Reshaping a minibinder against a GNAT family protein

The surface this binder covers is a patch of helices and loops, with a little strand, on a GNAT family protein from Pseudomonadota. Arginines dot the patch, alongside a few acidic, polar and nonpolar residues. The binder, 65 residues long, meets it with its first and third helices.

Target sequence: MTAFDSVVLSTPRLRLRPLRGDDASALLAICSDPRVMRYWSSPPWHAIDQAQALIARDREAMAAGQYLRLGLERDGRLIGYCTLFQLDAQNRRAELGYVLAAAAWSQGYMGEALRALLDYGFDALDLHRVEADTDPRNRASVRCLERLGFVREGLLRERWIVAGEVSDTALYGLLRRDWRASPL

Starting binder: DVFDLINEMYDNVYIRVRAAKPKDHAKIHQQIYEEFLKRLEGYSEEDVEAFKAAAAKSAREYLGQ

This is the structural model for those sequences.
């Protein structure tokens, strides 16, 4: 069992590291933004307790190897996070998730962070397959997954009901050998 | 859409510049910029200016200047 509570990854512009207590205000600002949360599985956050609860759960869960969540730090500021969760050791499989502050969009940060996370997942965790899902109307997320080499594998009709809105989910998969073969 | 192209440019910078020696970073960044400028043929003036602004920002961030 791999402990994740001290994993840190570096990219030219970002430090990917576990969330900590002094991230709570920045995390709330990100997850309270309706633009950021538009296609999320829950409504926007409204209280600092929600951010504090997530950070507290992360410390114990990540020490136990249950999932990996890394905050994206740019110039000392939290701008989002990414995660490998639903870890399945038998099938060497995980699911990918991410969120980015609206002010940080369209600057290549998410692609930079996710490439580092996928390298870690395929190399350090010996994953065979990574899965992701997104609302097919979320064009930015769809394009992000496509640039990473994910392949659309299905559609789950009416999978979510959030604040009365029904929405579909597009399913994506990425294989280890496709990641290794990618020219970019 | 120009924002998709901007994100693609950043992907190229991240991959190609990090694989090169520091003395070659500026040259490689300029090559990527010129390649992507050719792909902007037919885009609006506003889109081209948005791309150029993003490329200038990329250069500042990746070249350490």
């Amino acid at each position: 069992m791999t402990a994740f509570d001290s994993v840190v990854l570096s990219t030219p512009r970002l430090r990917l590291r576990p969330l900590r207590g002094d991230d709570a205000s920045a995390l709330l600002a990100i997850c309270s933004d309706p633009r950021v949360m538009r296609y999320w599985s829950s409504p926007p956050w409204h209280a600092i307790d929600q951010a504090q609860a997530l950070i507290a759960r992360d410390r114990e869960a990540m020490a136990a190897g249950q999932y990996l969540r890394l905050g994206l730090e740019r110039d000392g500021r939290l701008i989002g996070y990414c995660t490998l969760f639903q870890l399945d050791a038998q099938n060497r499989r995980a699911e990918l998730g991410y969120v980015l502050a609206a002010a940080a969009w369209s600057q290549g940060y998410m692609g930079e962070a996710l490439r580092a996370l996928l390298d870690y997942g395929f190399d350090a965790l010996d994953l065979h397959r990574v899965e992701a899902d997104t609302d097919p109307r979320n064009r930015a997320s769809v394009r992000c997954l496509e640039r990473l080499g994910f392949v659309r594998e299905g559609l789950l009709r009416e999978r979510w009901i959030v604040a009365g809105e029904v929405s579909d989910t597009a399913l994506y998969g990425l294989l280890r050998r496709d990641w290794r073969a990618s020219p970019l | 859409d120009v924002f998709d192209l901007i994100n693609e440019m950043y992907d190229n910078v991240y991959i190609r510049v990090r694989a090169a020696k520091p003395k070659d970073h500026a040259k490689i960044h300029q090559q990527i910029y010129e390649e992507f400028l050719k792909r902007l043929e037919g885009y609006s003036e506003e889109d081209v200016e948005a791309f150029k602004a993003a490329a200038a920002k990329s250069a500042r961030e990746y070249l350490g200047q």

Every structure here, and every gain, loss or tie, is computed rather than measured. Each variant makes one replacement in the best binder so far, called the reference, and is compared with it.

The first variant puts tyrosine in place of Lys57, a third-helix residue that hydrogen-bonds to the target's Gln107 and Tyr109. The result is a large predicted loss. The binder has no reliable placement, perhaps because a rigid ring cannot reach those partners as flexible lysine does.

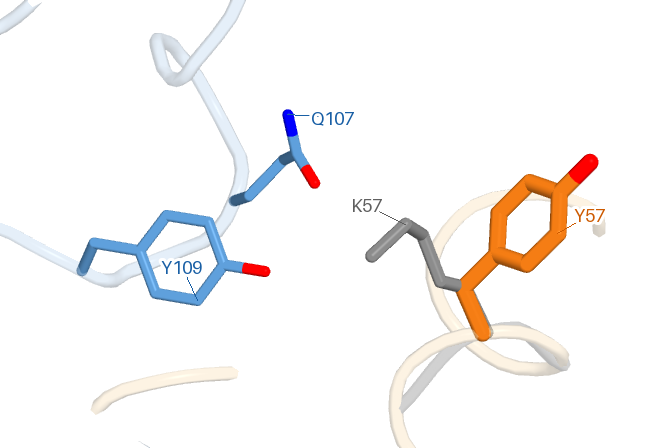
Tyrosine (orange) in place of Lys57 (gray), overlaid on the reference pose, with target Gln107 and Tyr109 (blue). In every panel, a dashed line is a polar contact in that particular model; only those that persist from model to model count as bonds in the text.

Next comes tryptophan in place of Tyr62, also on the third helix, which rests against the target's Pro12 and Arg13 and hydrogen-bonds to Arg13 and Glu112. A large predicted loss follows, with no convincing complex. Tryptophan is bulkier and lacks the hydroxyl, and either difference could matter.

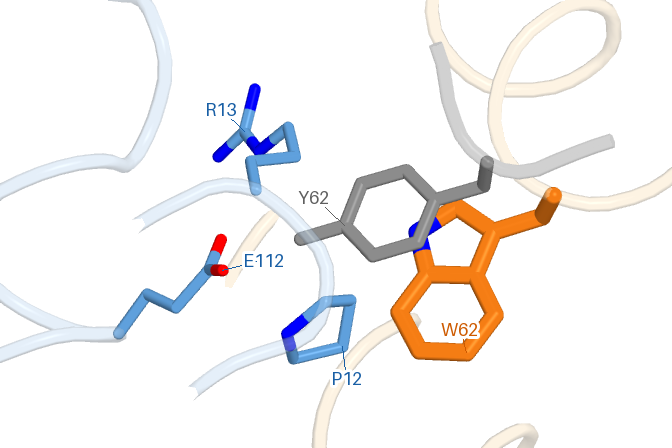
Tryptophan in place of Tyr62, with target Pro12, Arg13 and Glu112.

Lysine in place of Tyr62 offers those same target residues a flexible, positive side chain. The predicted loss is again large, and the binding arrangement is uncertain. Lysine could in principle pair with Glu112, but it gives up the ring and may repel Arg13.

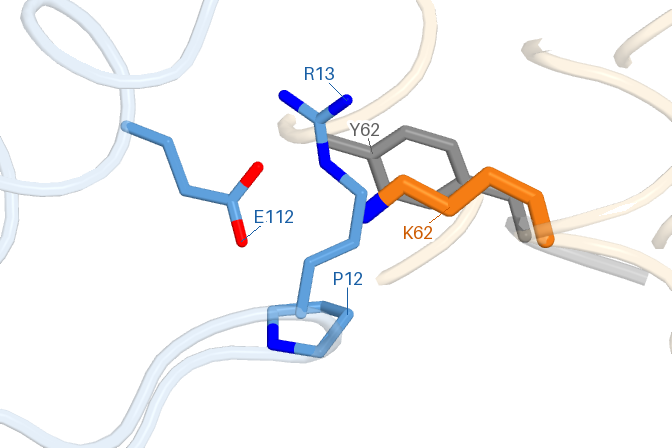
Lysine in place of Tyr62, overlaid on the reference pose, with target Pro12, Arg13 and Glu112.

On the first helix, tryptophan goes in place of Asn7, which touches the target's Arg147 and hydrogen-bonds to the backbone of its Gly108. This brings a large predicted loss. The binder finds no clear seat, plausibly because there is little room so near the target's backbone.

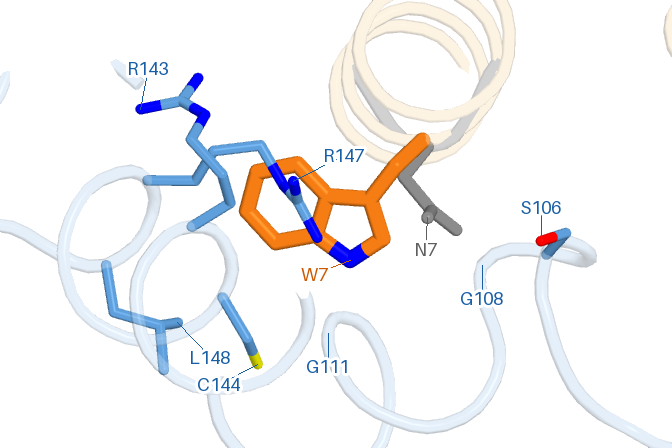
Tryptophan in place of Asn7, overlaid on the reference pose, with target residues including Gly108 and Arg147.

Methionine in place of Ile15 alters a first-helix contact with the target's Arg115 and Leu184. The prediction is essentially unchanged, so isoleucine stays. Methionine touches the same pair, suggesting that another nonpolar chain of similar size can do the job.

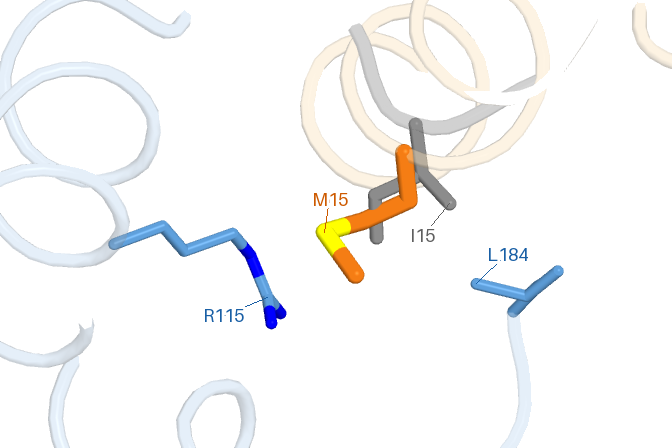
Methionine in place of Ile15, with target Arg115 and Leu184.

Aspartate in place of Asn7 revisits the site beside the target's Gly108 and Arg147. It yields a predicted gain and becomes the reference. Aspartate keeps the backbone hydrogen bond, touches the target's Ser106 and forms a salt bridge with Arg147. Adding a complementary charge without adding bulk is the likely benefit.

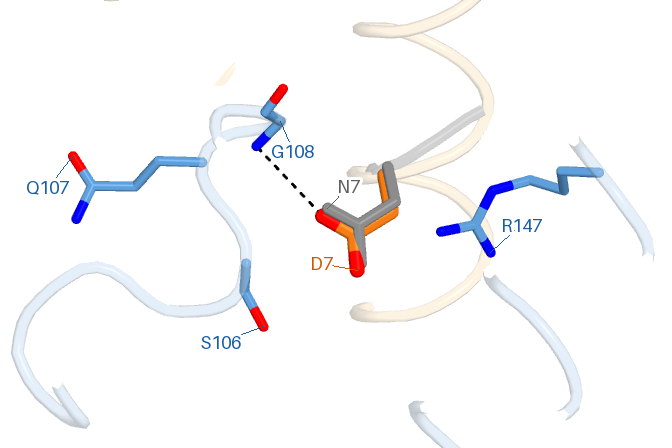
Aspartate in place of Asn7, with target Ser106, Gln107, Gly108 and Arg147.

The next variant has lysine in place of Tyr14, whose ring extends from the first helix to lie against the target's Pro12, Glu112 and Arg115. The predicted loss is large, and no dependable pose emerges. Lysine probably misses the ring's broad contact while bringing positive charge toward Arg115.

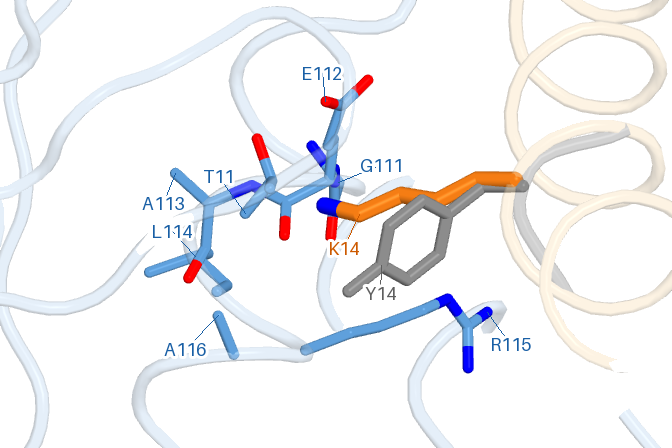
Lysine in place of Tyr14, overlaid on the reference pose, with target residues including Glu112 and Arg115.

Phenylalanine in place of Tyr14 removes only the hydroxyl from that ring. The outcome is a predicted loss, though smaller than with lysine. The ring keeps its neighbours, but the binder's Asp7 loses contact with the target's Ser106 and Gly108, and the binder's Lys57 loses its hydrogen bond to target Tyr109. The hydroxyl may help set how the binder sits.

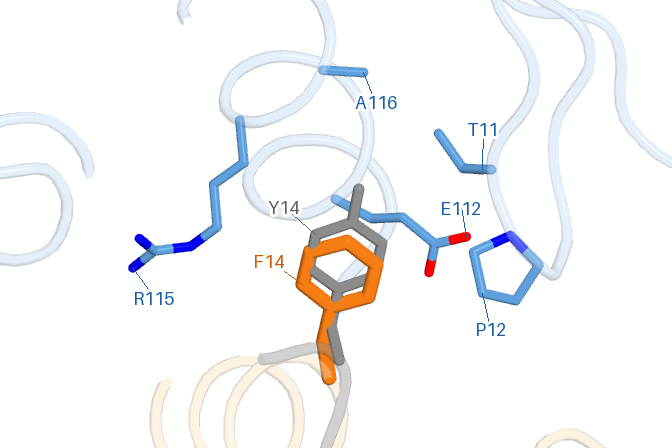
Phenylalanine in place of Tyr14, with target residues including Pro12, Glu112 and Arg115.

Glutamine in place of Glu61 neutralizes a third-helix residue that forms salt bridges with the target's Arg13 and Arg74. A predicted loss results. Glutamine touches and hydrogen-bonds to Arg13, but both bridges vanish, which is the likely cost. The binder's Lys57 also moves away from Arg13 and stops bonding to target Tyr109.

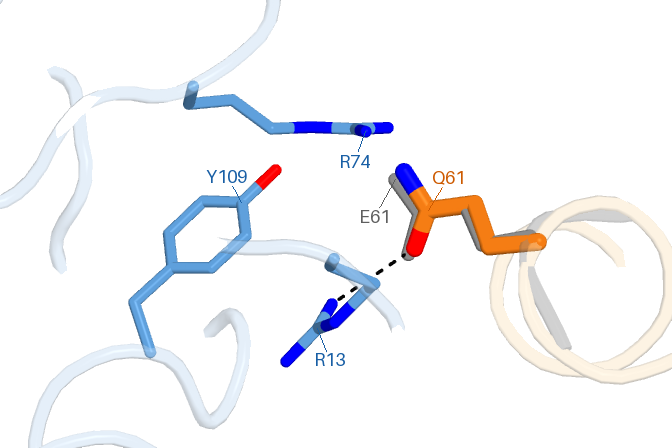
Glutamine in place of Glu61, with target Arg13, Arg74 and Tyr109.

Back on the first helix, tryptophan goes in place of Glu8, which leans on the target's Arg147. This variant shows a large predicted loss and cannot be placed with confidence. Added bulk, or the removal of an acid near an arginine, could be responsible.

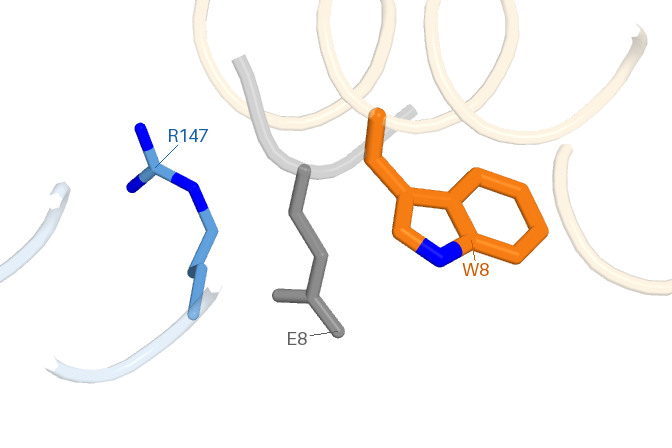
Tryptophan in place of Glu8, overlaid on the reference pose, with target Arg147.

Leucine in place of Val17 enlarges a first-helix residue that has no consistent contact with the target. The result is a predicted gain, and leucine joins Asp7 in the reference. It makes no lasting target contact either, and Asp7 lets go of the target's Ser106 and Gly108. The contacts do not explain this gain.

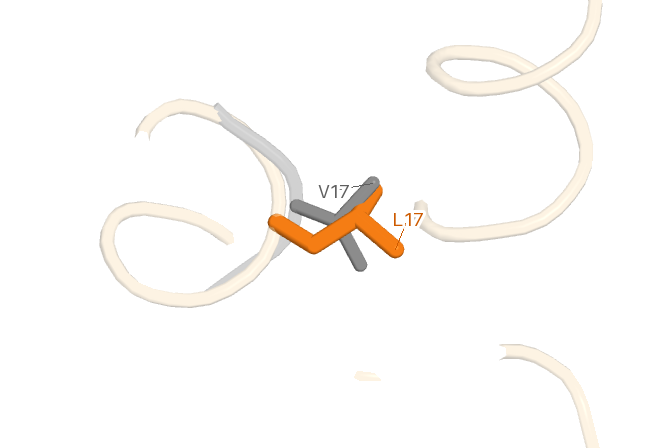
Leucine in place of Val17, with no target residue near enough to show.

Tryptophan in place of Tyr62 now returns on this reference, where the tyrosine nestles against the target's Pro12, Arg13 and Glu112 and hydrogen-bonds to the latter two. It gives a large predicted loss. Tryptophan retains only Pro12, suggesting that it cannot reproduce tyrosine's polar fit. Elsewhere, the binder's Asp7 regains its bond to target Gly108, while its Glu61 loses one to target Tyr109.

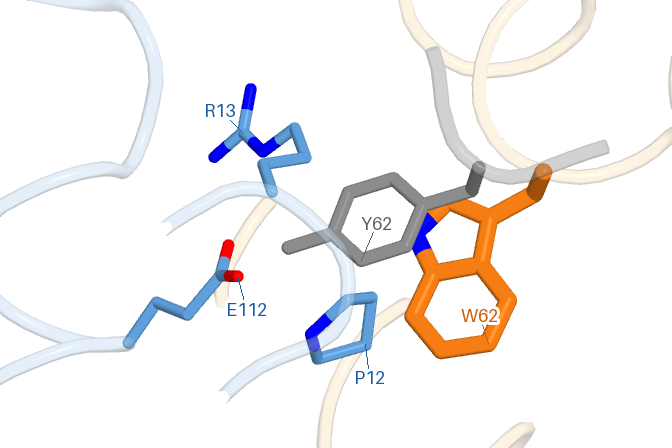
Tryptophan in place of Tyr62, with target Pro12, Arg13 and Glu112.

Aspartate in place of Glu61 shortens the acid that pairs with the target's Arg13 and Arg74 and hydrogen-bonds to its Tyr109. A predicted gain makes this the new reference. Both salt bridges survive, although the Tyr109 bond and the packing against Arg74 go. The shorter chain may hold its charge in position with less flexibility to give up.

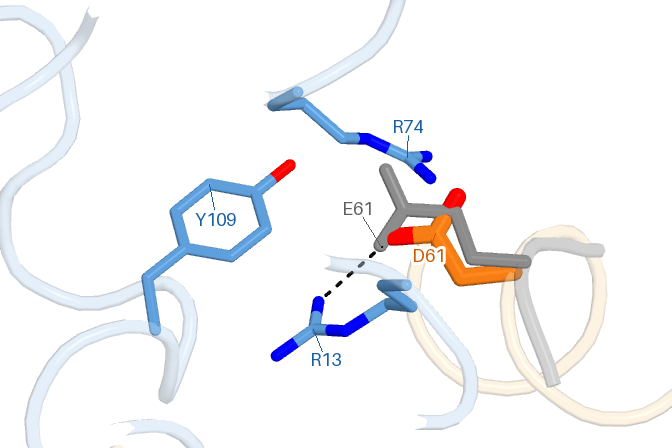
Aspartate in place of Glu61, with target Arg13, Arg74 and Tyr109.

Valine in place of Ala50 changes a third-helix site with no regular partner on the target. Neither gain nor loss is predicted, and alanine stays. Valine also finds no partner, which probably explains the tie.

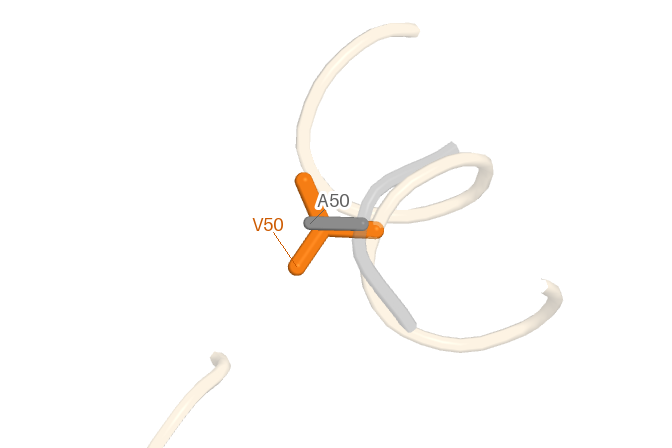
Valine in place of Ala50, with no target residue near enough to show.

With tryptophan in place of Asp61, an aromatic ring takes over from the acid bridging the target's Arg13 and Arg74. The predicted loss is large, leaving no well-defined complex. Like glutamine, tryptophan removes the charge, and its size probably adds to the damage.

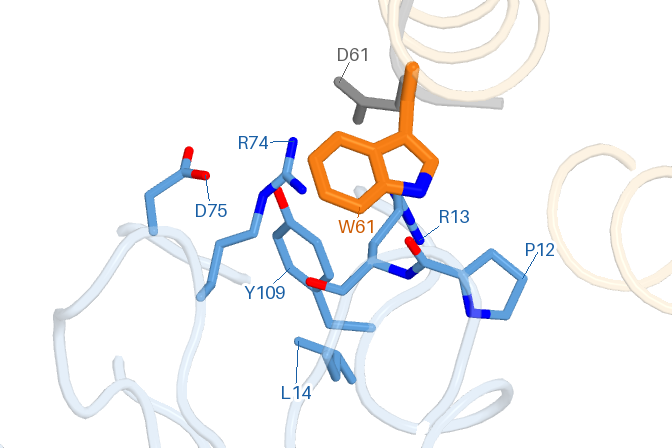
Tryptophan in place of Asp61, overlaid on the reference pose, with target residues including Arg13, Arg74 and Tyr109.

Aspartate in place of Tyr62 puts an acid where the ring meets the target's Pro12, Arg13 and Glu112. This produces a large predicted loss. Aspartate only grazes Arg13, and the binder's Lys57 loses its packing with target Gln107 and its bond to Tyr109. The acid seems too short to fill the site and may be repelled by Glu112.

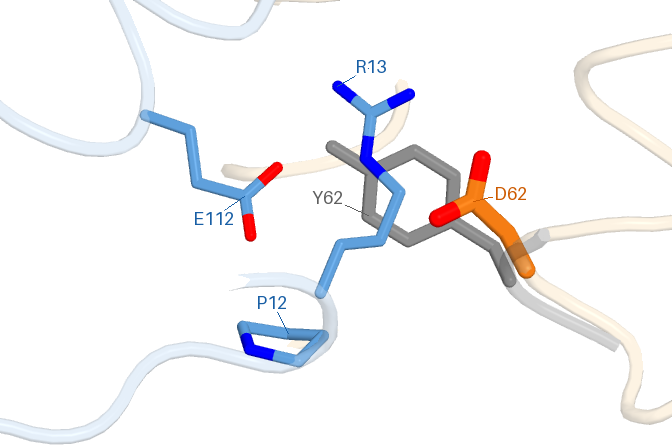
Aspartate in place of Tyr62, with target Pro12, Arg13 and Glu112.

Lysine in place of Asp4 reverses a first-helix charge that pairs with the target's Arg139 and Arg143. A large predicted loss follows. Lysine still touches Arg143, but both salt bridges are gone, and attraction has presumably turned into repulsion.

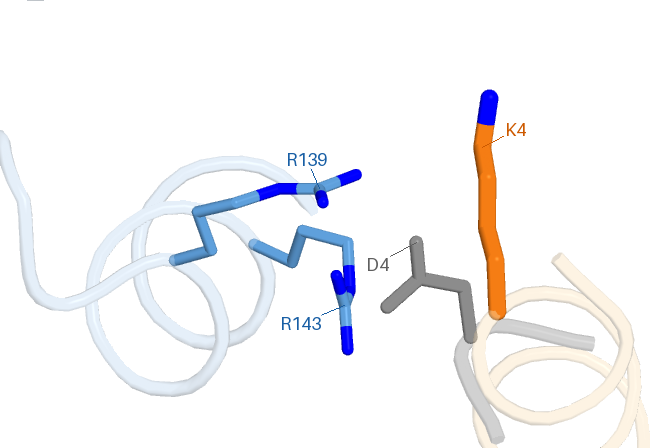
Lysine in place of Asp4, with target Arg139 and Arg143.

Tyrosine in place of Ile15 brings a ring to the contact with the target's Arg115 and Leu184. The variant shows a large predicted loss. Tyrosine keeps both neighbours and even adds a hydrogen bond to Arg115, so the contacts alone do not account for it. Since methionine is tolerated, the ring may be too bulky or rigid.

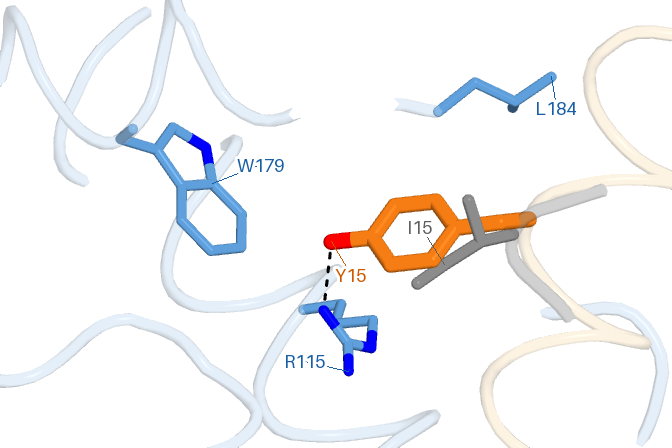
Tyrosine in place of Ile15, with target Arg115, Trp179 and Leu184.

The best design overall carries aspartate in place of Asn7, leucine in place of Val17 and aspartate in place of Glu61. Together they give a large predicted gain over the start, with a confidently modelled interface.

Final binder: DVFDLIDEMYDNVYIRLRAAKPKDHAKIHQQIYEEFLKRLEGYSEEDVEAFKAAAAKSARDYLGQ

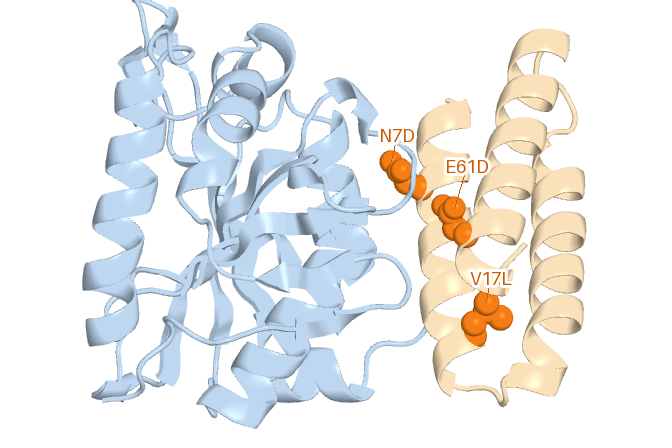
The final complex, with the target pale blue, the binder pale orange and the side chains that differ from the start as orange spheres.

Against this target, the predictions favor acids facing the arginines. The binder's Asp4 pairs with target Arg139 and Arg143, its Asp7 with Arg147, and its Asp61 with Arg13 and Arg74, where the shorter acid is preferred. They also favor tyrosine at binder positions 14 and 62, both beside the target's Pro12 and Glu112, and a medium-sized nonpolar chain at 15. Leucine is preferred to valine at 17, for reasons the interface does not reveal.

Lysine at binder position 57 bonds to the target's Gln107 and Tyr109 and fares far better than tyrosine, despite the arginines nearby. The binder's Tyr10, Asp11, Arg16 and Arg18 complete the modelled interface, with Asp11 bridging to target Arg115 and Arg147 and Arg18 to target Asp119, but no variant tests them.

The predictions argue against neutralizing or reversing the interface acids, replacing either tested tyrosine, and putting large rings at binder positions 7, 8, 15, 57 or 61. What they favor here are modest changes in size that keep or improve the match of charges.